# Substitutions in a nanobody directed at a DUF1428 protein

The target was a DUF1428 domain-containing protein from Rhodobacterales.

Target sequence: MAYTDLFIAPISAAKKDDYTAFCMETQKMILGYGALACSDFWPDDVPDGKLTSLPLAVMLEDGEAVTVGLVVWPDKATRDAGWEKMMSDASNMEMPFDGKRLIFGGFTTIAETRA

Starting nanobody, numbered sequentially along the chain: QVQLVESGGGLVQAGGSLRLSCAASGRTSDIQVMGWYRQAPGKQRELVAAIDTRGTTGYGDFVKGRFTISRGNAKNTVYLQMNSLSVEDTAVYYCAASDFAFFRFYISHPELYDYWGQGTQVTVSS

Backbone model:
Amino acid sequence: MAYTDLFIAPISAAKKDDYTAFCMETQKMILGYGALACSDFWPDDVPDGKLTSLPLAVMLEDGEAVTVGLVVWPDKATRDAGWEKMMSDASNMEMPFDGKRLIFGGFTTIAETRA
Amino acid sequence: QVQLVESGGGLVQAGGSLRLSCAASGRTSDIQVMGWYRQAPGKQRELVAAIDTRGTTGYGDFVKGRFTISRGNAKNTVYLQMNSLSVEDTAVYYCAASDFAFFRFYISHPELYDYWGQGTQVTVSS
């Protein structure tokens, strides 16, 4: 069963191009580790919320954009090995976001329908 | 607040072993990551090992299988078993902890750790 990692992070809106380049570089690495797909998204229609929201979840500050990333893996074992390899290969890579506000999680697929 | 107290440092001959311990006290139920950093004079702190509440571990490249991080039964204590020590391992070893979970990629980023111990000296003689 496919395994998906989700990432949510605040990114300075002024750094959109730098962030896009970072995503493209890391996606190549992640696909090389056996991931099936990588997607990174920029906000377009994201509610501000009151009780909860994507902006509130990452403590979004003025001038920042809340971004979402997805990585789809064939299984958890491939995913675990992939992240271990990335930690070694990218140990010197600078991250374009505040690591303390990065939300992340791994999920198993429980339902999937395609058009 | 969290306080971290290291123990187990000292003088050891090259090729020898030491076991470091770090005990956390205070609001320890919030701790998500614990680990070890080291600093030799004139150098920056560098990751030795870290472990999170899920049991995920990471090691600095120089460790090369010689050191093992583990957690105690109470989950507020971590140990560093250091084998095959060499003179290059001489440094002050600091326990570090964070009450935020962070992706394992970030365990080598000392700026993300909120709590630090006073450090324990490890000296490896030839």
């Amino acid at each position: 069963m496919a395994y998906t990692d989700l990432f949510i992070a605040p990114i300075s809106a002024a750094k959109k191009d730098d962030y896009t380049a970072f995503c493209m570089e890391t996606q190549k690495m992640i696909l090389g580790y056996g991931a099936l797909a990588c997607s990174d998204f920029w906000p377009d229609d994201v509610p501000d919320g009151k009780l909860t929201s994507l902006p509130l979840a990452v403590m979004l500050e003025d001038g920042e954009a809340v971004t979402v990333g997805l990585v789809v893996w064939p299984d958890k074992a491939t995913r675990d090995a992939g992240w271990e390899k990335m930690m070694s290969d990218a140990s010197n890579m600078e991250m374009p976001f505040d690591g303390k506000r990065l939300i992340f999680g791994g999920f198993t697929t429980i339902a999937e329908t395609r058009a | 607040q969290v306080q971290l107290v290291e123990s187990g440092g000292g003088l050891v001959q090259a090729g020898g072993s030491l076991r470091l311990s770090c005990a956390a006290s205070g609001r320890t139920s919030d701790i998500q990551v614990m680990g070890w950093y080291r600093q030799a004079p004139g150098k920056q702190r560098e990751l030795v090992a870290a472990i999170d509440t899920r049991g995920t571990t990471g090691y600095g490249d120089f460790v090369k299988g010689r050191f093992t991080i583990s957690r105690g039964n109470a989950k507020n204590t971590v140990y560093l078993q250091m084998n095959s020590l060499s003179v290059e391992d001489t440094a002050v070893y600091y326990c570090a902890a964070s009450d935020f979970a962070f992706f394992r990629f970030y365990i080598s980023h000392p700026e993300l750790y909120d709590y630090w111990g006073q450090g324990t000296q490890v000296t490896v003689s030839s």

All structures and outcomes described here came from computational prediction, and none from measurement.

## 1. F102P

For binding to the target, F102P was predicted to be neutral. In the binder's third complementarity-determining region (CDR3), F102 only grazed target F104, and proline did the same. Binder H109 gained a hydrogen bond to the backbone of target M93, without net benefit. The aromatic ring therefore seemed dispensable, and the starting design remained the incumbent.

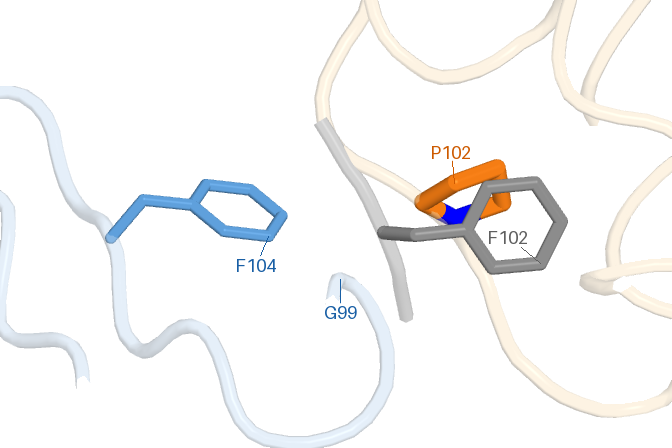
F102P beside target G99 and F104, with the old side chain in gray, the new one in orange and target residues in blue. These views use one predicted model apiece and draw its polar contacts as dashes; some don't hold up in repeat predictions, and the text doesn't count them.

## 2. F103N

The binder bearing F103N was predicted to hold the target less well than the incumbent. In CDR3, F103 had rested against an aromatic cluster formed by target F7, W83 and F104, whereas the mutant could not be placed reliably. A small polar amide was probably a poor match for those rings. The substitution was discarded.

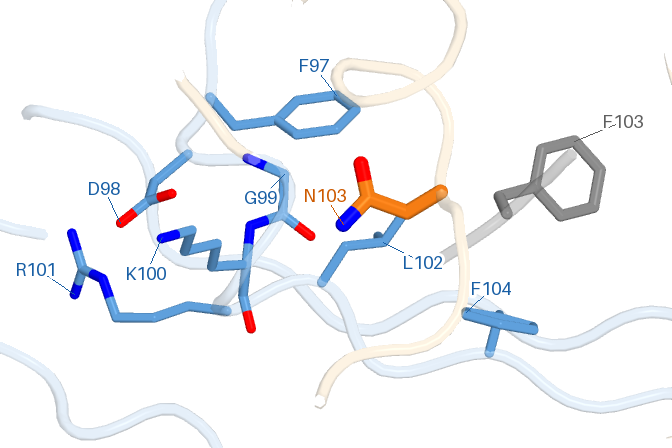
F103N, laid onto the earlier design's pose, with target residues including F97, L102 and F104.

## 3. F103H

In the presence of F103H, modelled binding appeared unaffected. Histidine met target F7, W83 and F104 just as phenylalanine had. Set beside the asparagine result, this suggested that the cluster tolerated some polarity provided it was offered a flat aromatic ring. The incumbent was retained.

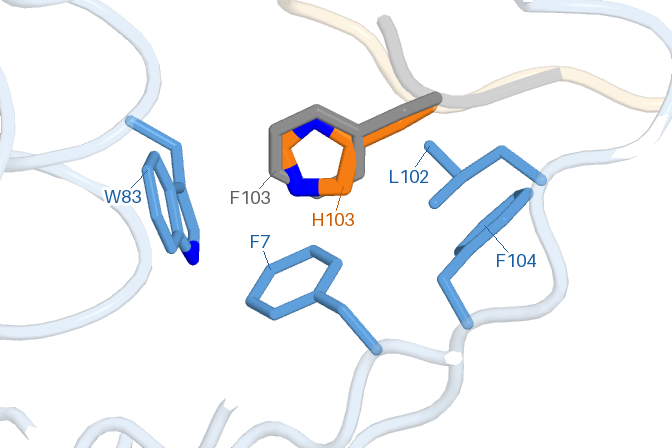
F103H with target F7, W83, L102 and F104.

## 4. F103W

The F103W mutant was predicted to gain affinity for the target. Tryptophan preserved the contacts with target F7, W83 and F104 and extended to M95 and L102, so the larger indole probably filled this hydrophobic site more completely. In the binder's framework, D61 also acquired a hydrogen bond to target S91. This mutant became the incumbent.

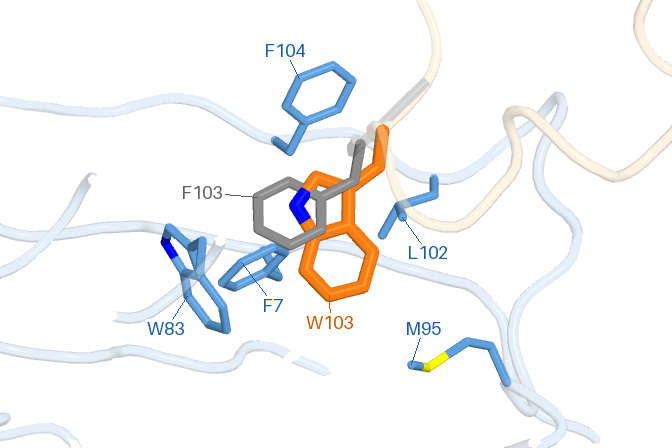
F103W with target F7, W83, M95, L102 and F104.

## 5. L112E

Against the target, the L112E form performed far worse than the incumbent in the predictions. The CDR3 leucine had lain against target G99 and K100, and no dependable binding arrangement emerged for glutamate. Although a nearby lysine could in principle pair with an acid, nonpolar contact with this helical patch seemed to matter more. Leucine was kept.

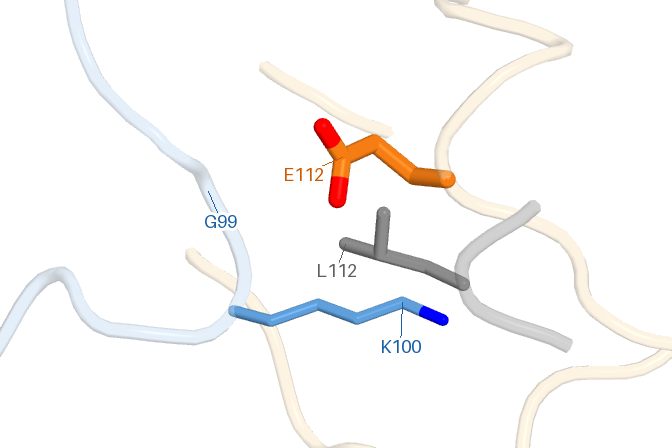
L112E with target G99 and K100.

## 6. A101N

For binding to the target, A101N was computed to be detrimental. A101 in CDR3 had brushed target F104, but asparagine found no stable partner, and binder W103 lost its contact with target M95. The larger, polar side chain may have disturbed the seating of the loop. It was not carried forward.

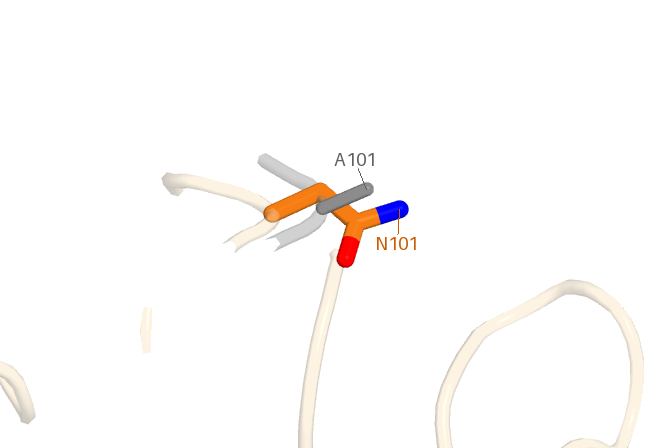
A101N, with no target residue close enough to be drawn.

## 7. F102I

The binder bearing F102I was expected to bind better than the incumbent, and replaced it. Phenylalanine had made only marginal contact with target G99 and F104, and isoleucine merely skimmed F104, so direct contacts did not explain the gain.

Elsewhere, binder A101 settled against target F104, binder F105 moved from target M95 to M93, and binder Y106 switched its hydrogen bond from the backbone of target F97 to that of E94. Binder W103 lost contact with target M95. The β-branched residue may thus have acted through loop shape.

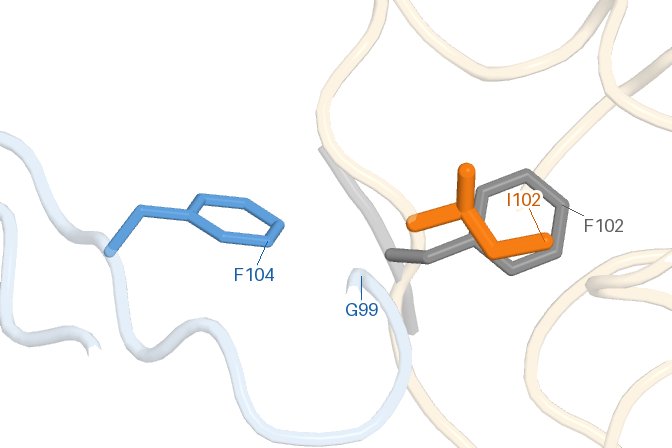
F102I with target G99 and F104.

## 8. Y106Q

With Y106Q present, predicted binding appeared diminished. The CDR3 tyrosine had covered target M95, F97 and L102 and hydrogen-bonded to the backbone of E94. Glutamine kept only the M95 contact, while binder H109 and L112 both lost theirs with that methionine. A flexible amide presumably could not replace the broad face of a ring, and tyrosine was retained.

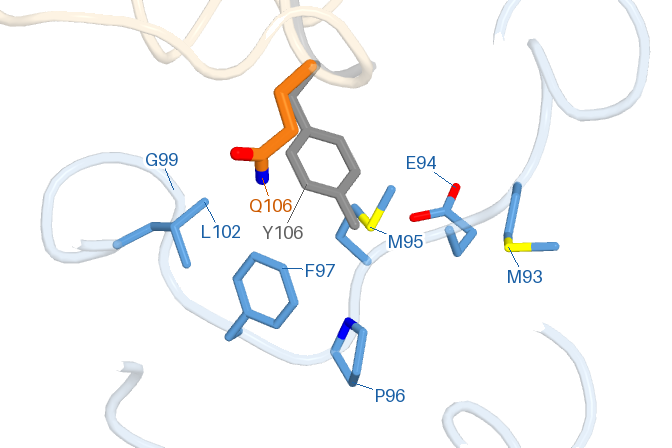
Y106Q with target residues including E94, M95, F97 and L102.

## 9. E111Y

The E111Y mutant was predicted to suffer a large loss of affinity. E111 in CDR3 had scarcely reached target M95 and K100, whereas tyrosine leaned on K100 and hydrogen-bonded to the backbone of target G99. Binder F105 and Y106 also gained contacts with target M95 and G99, respectively.

However, binder Y106 lost its bond to the target E94 backbone, and binder H109 and L112 parted from target M95. Accommodating the new ring apparently cost more than its contacts returned, and the incumbent stood.

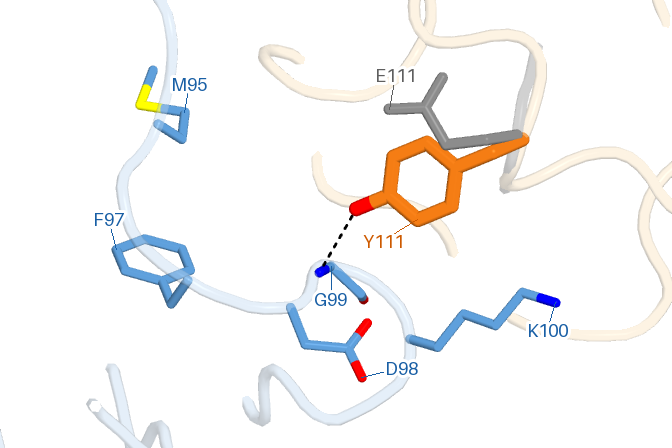
E111Y with target M95, F97, D98, G99 and K100.

## 10. A101L

In the models, the A101L form performed worse against the target than the incumbent. Leucine, like alanine, contacted target F104. Binder F105 gained contact with target A90, and binder S108 bonded to the target S91 backbone, but binder R104 and F105 left target W83, and binder Y106 lost its bond to the target E94 backbone. Since polar and nonpolar replacements had both fared worse, small size seemed to be the requirement, and alanine stayed.

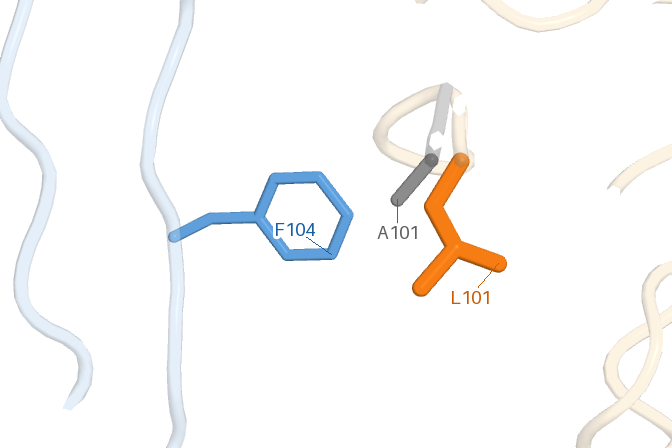
A101L with target F104.

## 11. F105P

For binding to the target, F105P was predicted to be beneficial. The CDR3 phenylalanine had touched target W83, M86, M87 and M93, of which proline kept W83 and M86. Binder W103 now reached target M86, binder R104 shifted from target M87 to E84, and binder D61 hydrogen-bonded to target S88, although binder Y106 lost its bond to the target E94 backbone. Proline restricts backbone rotation and may have held the loop in a shape suited to this target helix. The mutant became the incumbent.

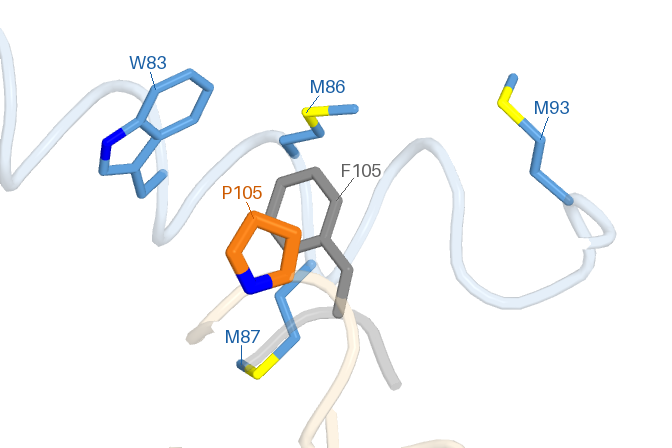
F105P with target W83, M86, M87 and M93.

## 12. Y106W

The binder bearing Y106W was expected to hold the target about as well as the incumbent. Tryptophan and tyrosine both lay against target M95, F97 and L102. Together with the glutamine result, this implied that an aromatic ring was useful here but that enlarging it added little. Tyrosine remained.

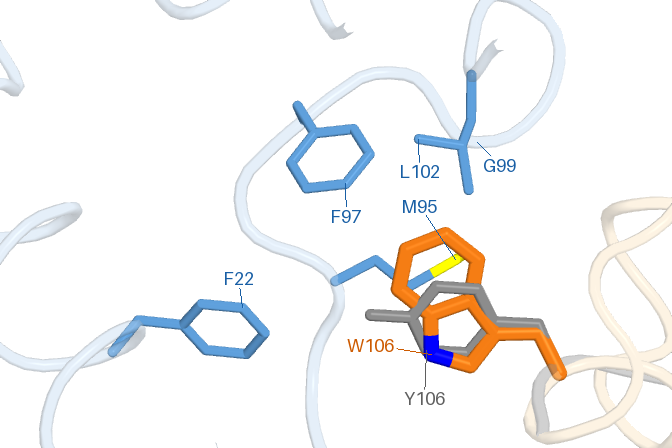
Y106W with target F22, M95, F97, G99 and L102.

## 13. G58R

In the presence of G58R, computed binding appeared diminished. G58, in the binder's CDR2, had made only glancing contact with target M87. Arginine packed against that methionine and formed a salt bridge with target E84, but binder R104 lost its own contact with E84. Competition between the arginines, or loss of glycine's backbone freedom, may have outweighed the new ion pair. The substitution was dropped.

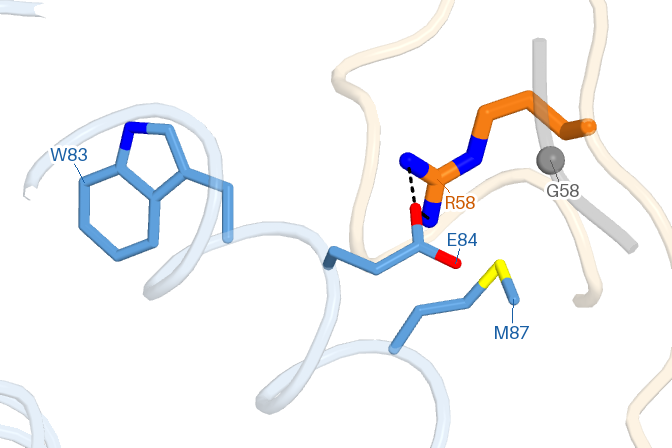
G58R with target W83, E84 and M87.

## 14. R104N

The R104N mutant was predicted to keep roughly the affinity of the incumbent. The CDR3 arginine had rested on target W83 and E84, whereas asparagine met target L102 and F104. Binder A101 lost target F104, and binder W103 lost target F7 and W83. Meanwhile, the binder's framework gained contacts, through L47 with target M87 and through D61 with target S88. These exchanges may have cancelled out, and the incumbent was unchanged.

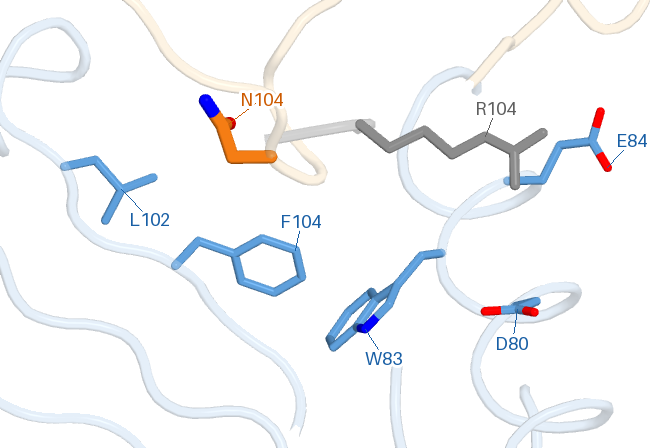
R104N with target D80, W83, E84, L102 and F104.

## 15. F100H/I107Y/L112F

Against the target, the F100H/I107Y/L112F form was predicted to outperform the incumbent. Each of these CDR3 positions kept its partners: H100 lay on target K100, Y107 on target M87, and F112 on target M95 and G99.

Binder H109 gained a hydrogen bond to the target A90 backbone and contact with S91. Binder Y106 gave up target F97 and L102 and bonded to the M93 backbone. Closer engagement of this stretch of the target may explain the improvement, but no single substitution could be credited. All three were carried forward.

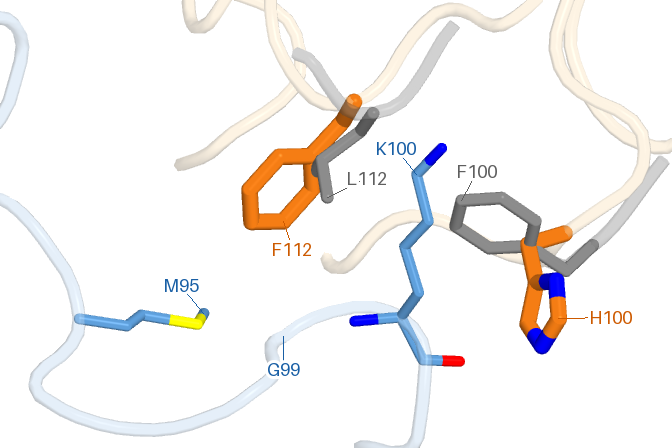
L112F and F100H with target M95, G99 and K100.

## 16. H109Q

For binding to the target, H109Q was predicted to be detrimental. The CDR3 histidine had hydrogen-bonded to the backbone of target A90 and S91 while nestling against S91 and M93. Glutamine made only faint contact with this region, and binder Y106 lost its bond to the target M93 backbone. A new salt bridge between binder R104 and target E84 did not compensate. The rigid imidazole probably combined packing and hydrogen bonding better than a flexible amide, and histidine was kept.

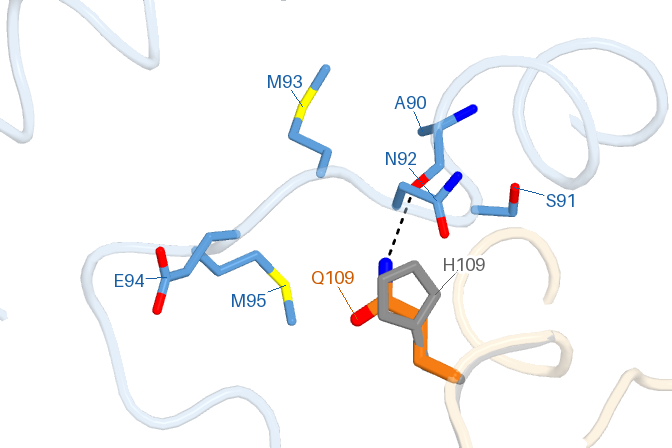
H109Q with target A90, S91, N92, M93, E94 and M95.

## The resulting design and the target's preferences

The best design was mutant 15, which carried F100H/F102I/F103W/F105P/I107Y/L112F. Its interface was modelled with confidence, and its predicted binding was far better than that of the starting nanobody.

Final sequence: QVQLVESGGGLVQAGGSLRLSCAASGRTSDIQVMGWYRQAPGKQRELVAAIDTRGTTGYGDFVKGRFTISRGNAKNTVYLQMNSLSVEDTAVYYCAASDHAIWRPYYSHPEFYDYWGQGTQVTVSS

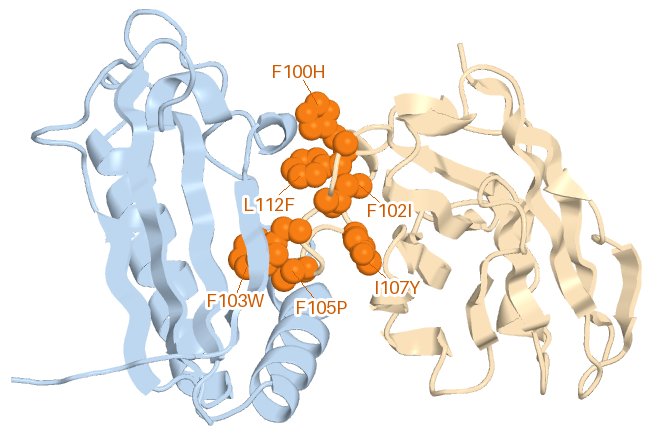
The whole final complex, with the target in pale blue, the binder in pale orange and the side chains that differ from the start as orange spheres.

The predictions favored an interface carried by CDR3, with a large aromatic residue at binder position 103, best tryptophan, set among target F7, W83, M86, L102 and F104. They also favored an aromatic ring at 106 against target M95, a hydrophobic residue at 112 against target M95 and G99, and histidine at 109 along the target A90 and S91 backbone. Alanine at 101, isoleucine at 102 and proline at 105 were preferred, probably for the shape they gave the loop. Binder H100 and the D114 salt bridge engaged target K100, and binder Y107 and S108 engaged target M87, although their separate contributions were not tested.

The models disfavored asparagine at binder position 103, glutamine at 106 or 109, added bulk at 101 and arginine at 58, and above all glutamate at 112 or tyrosine at 111. Across the series, they favored a well-seated, largely hydrophobic loop over an added hydrogen bond or salt bridge alone.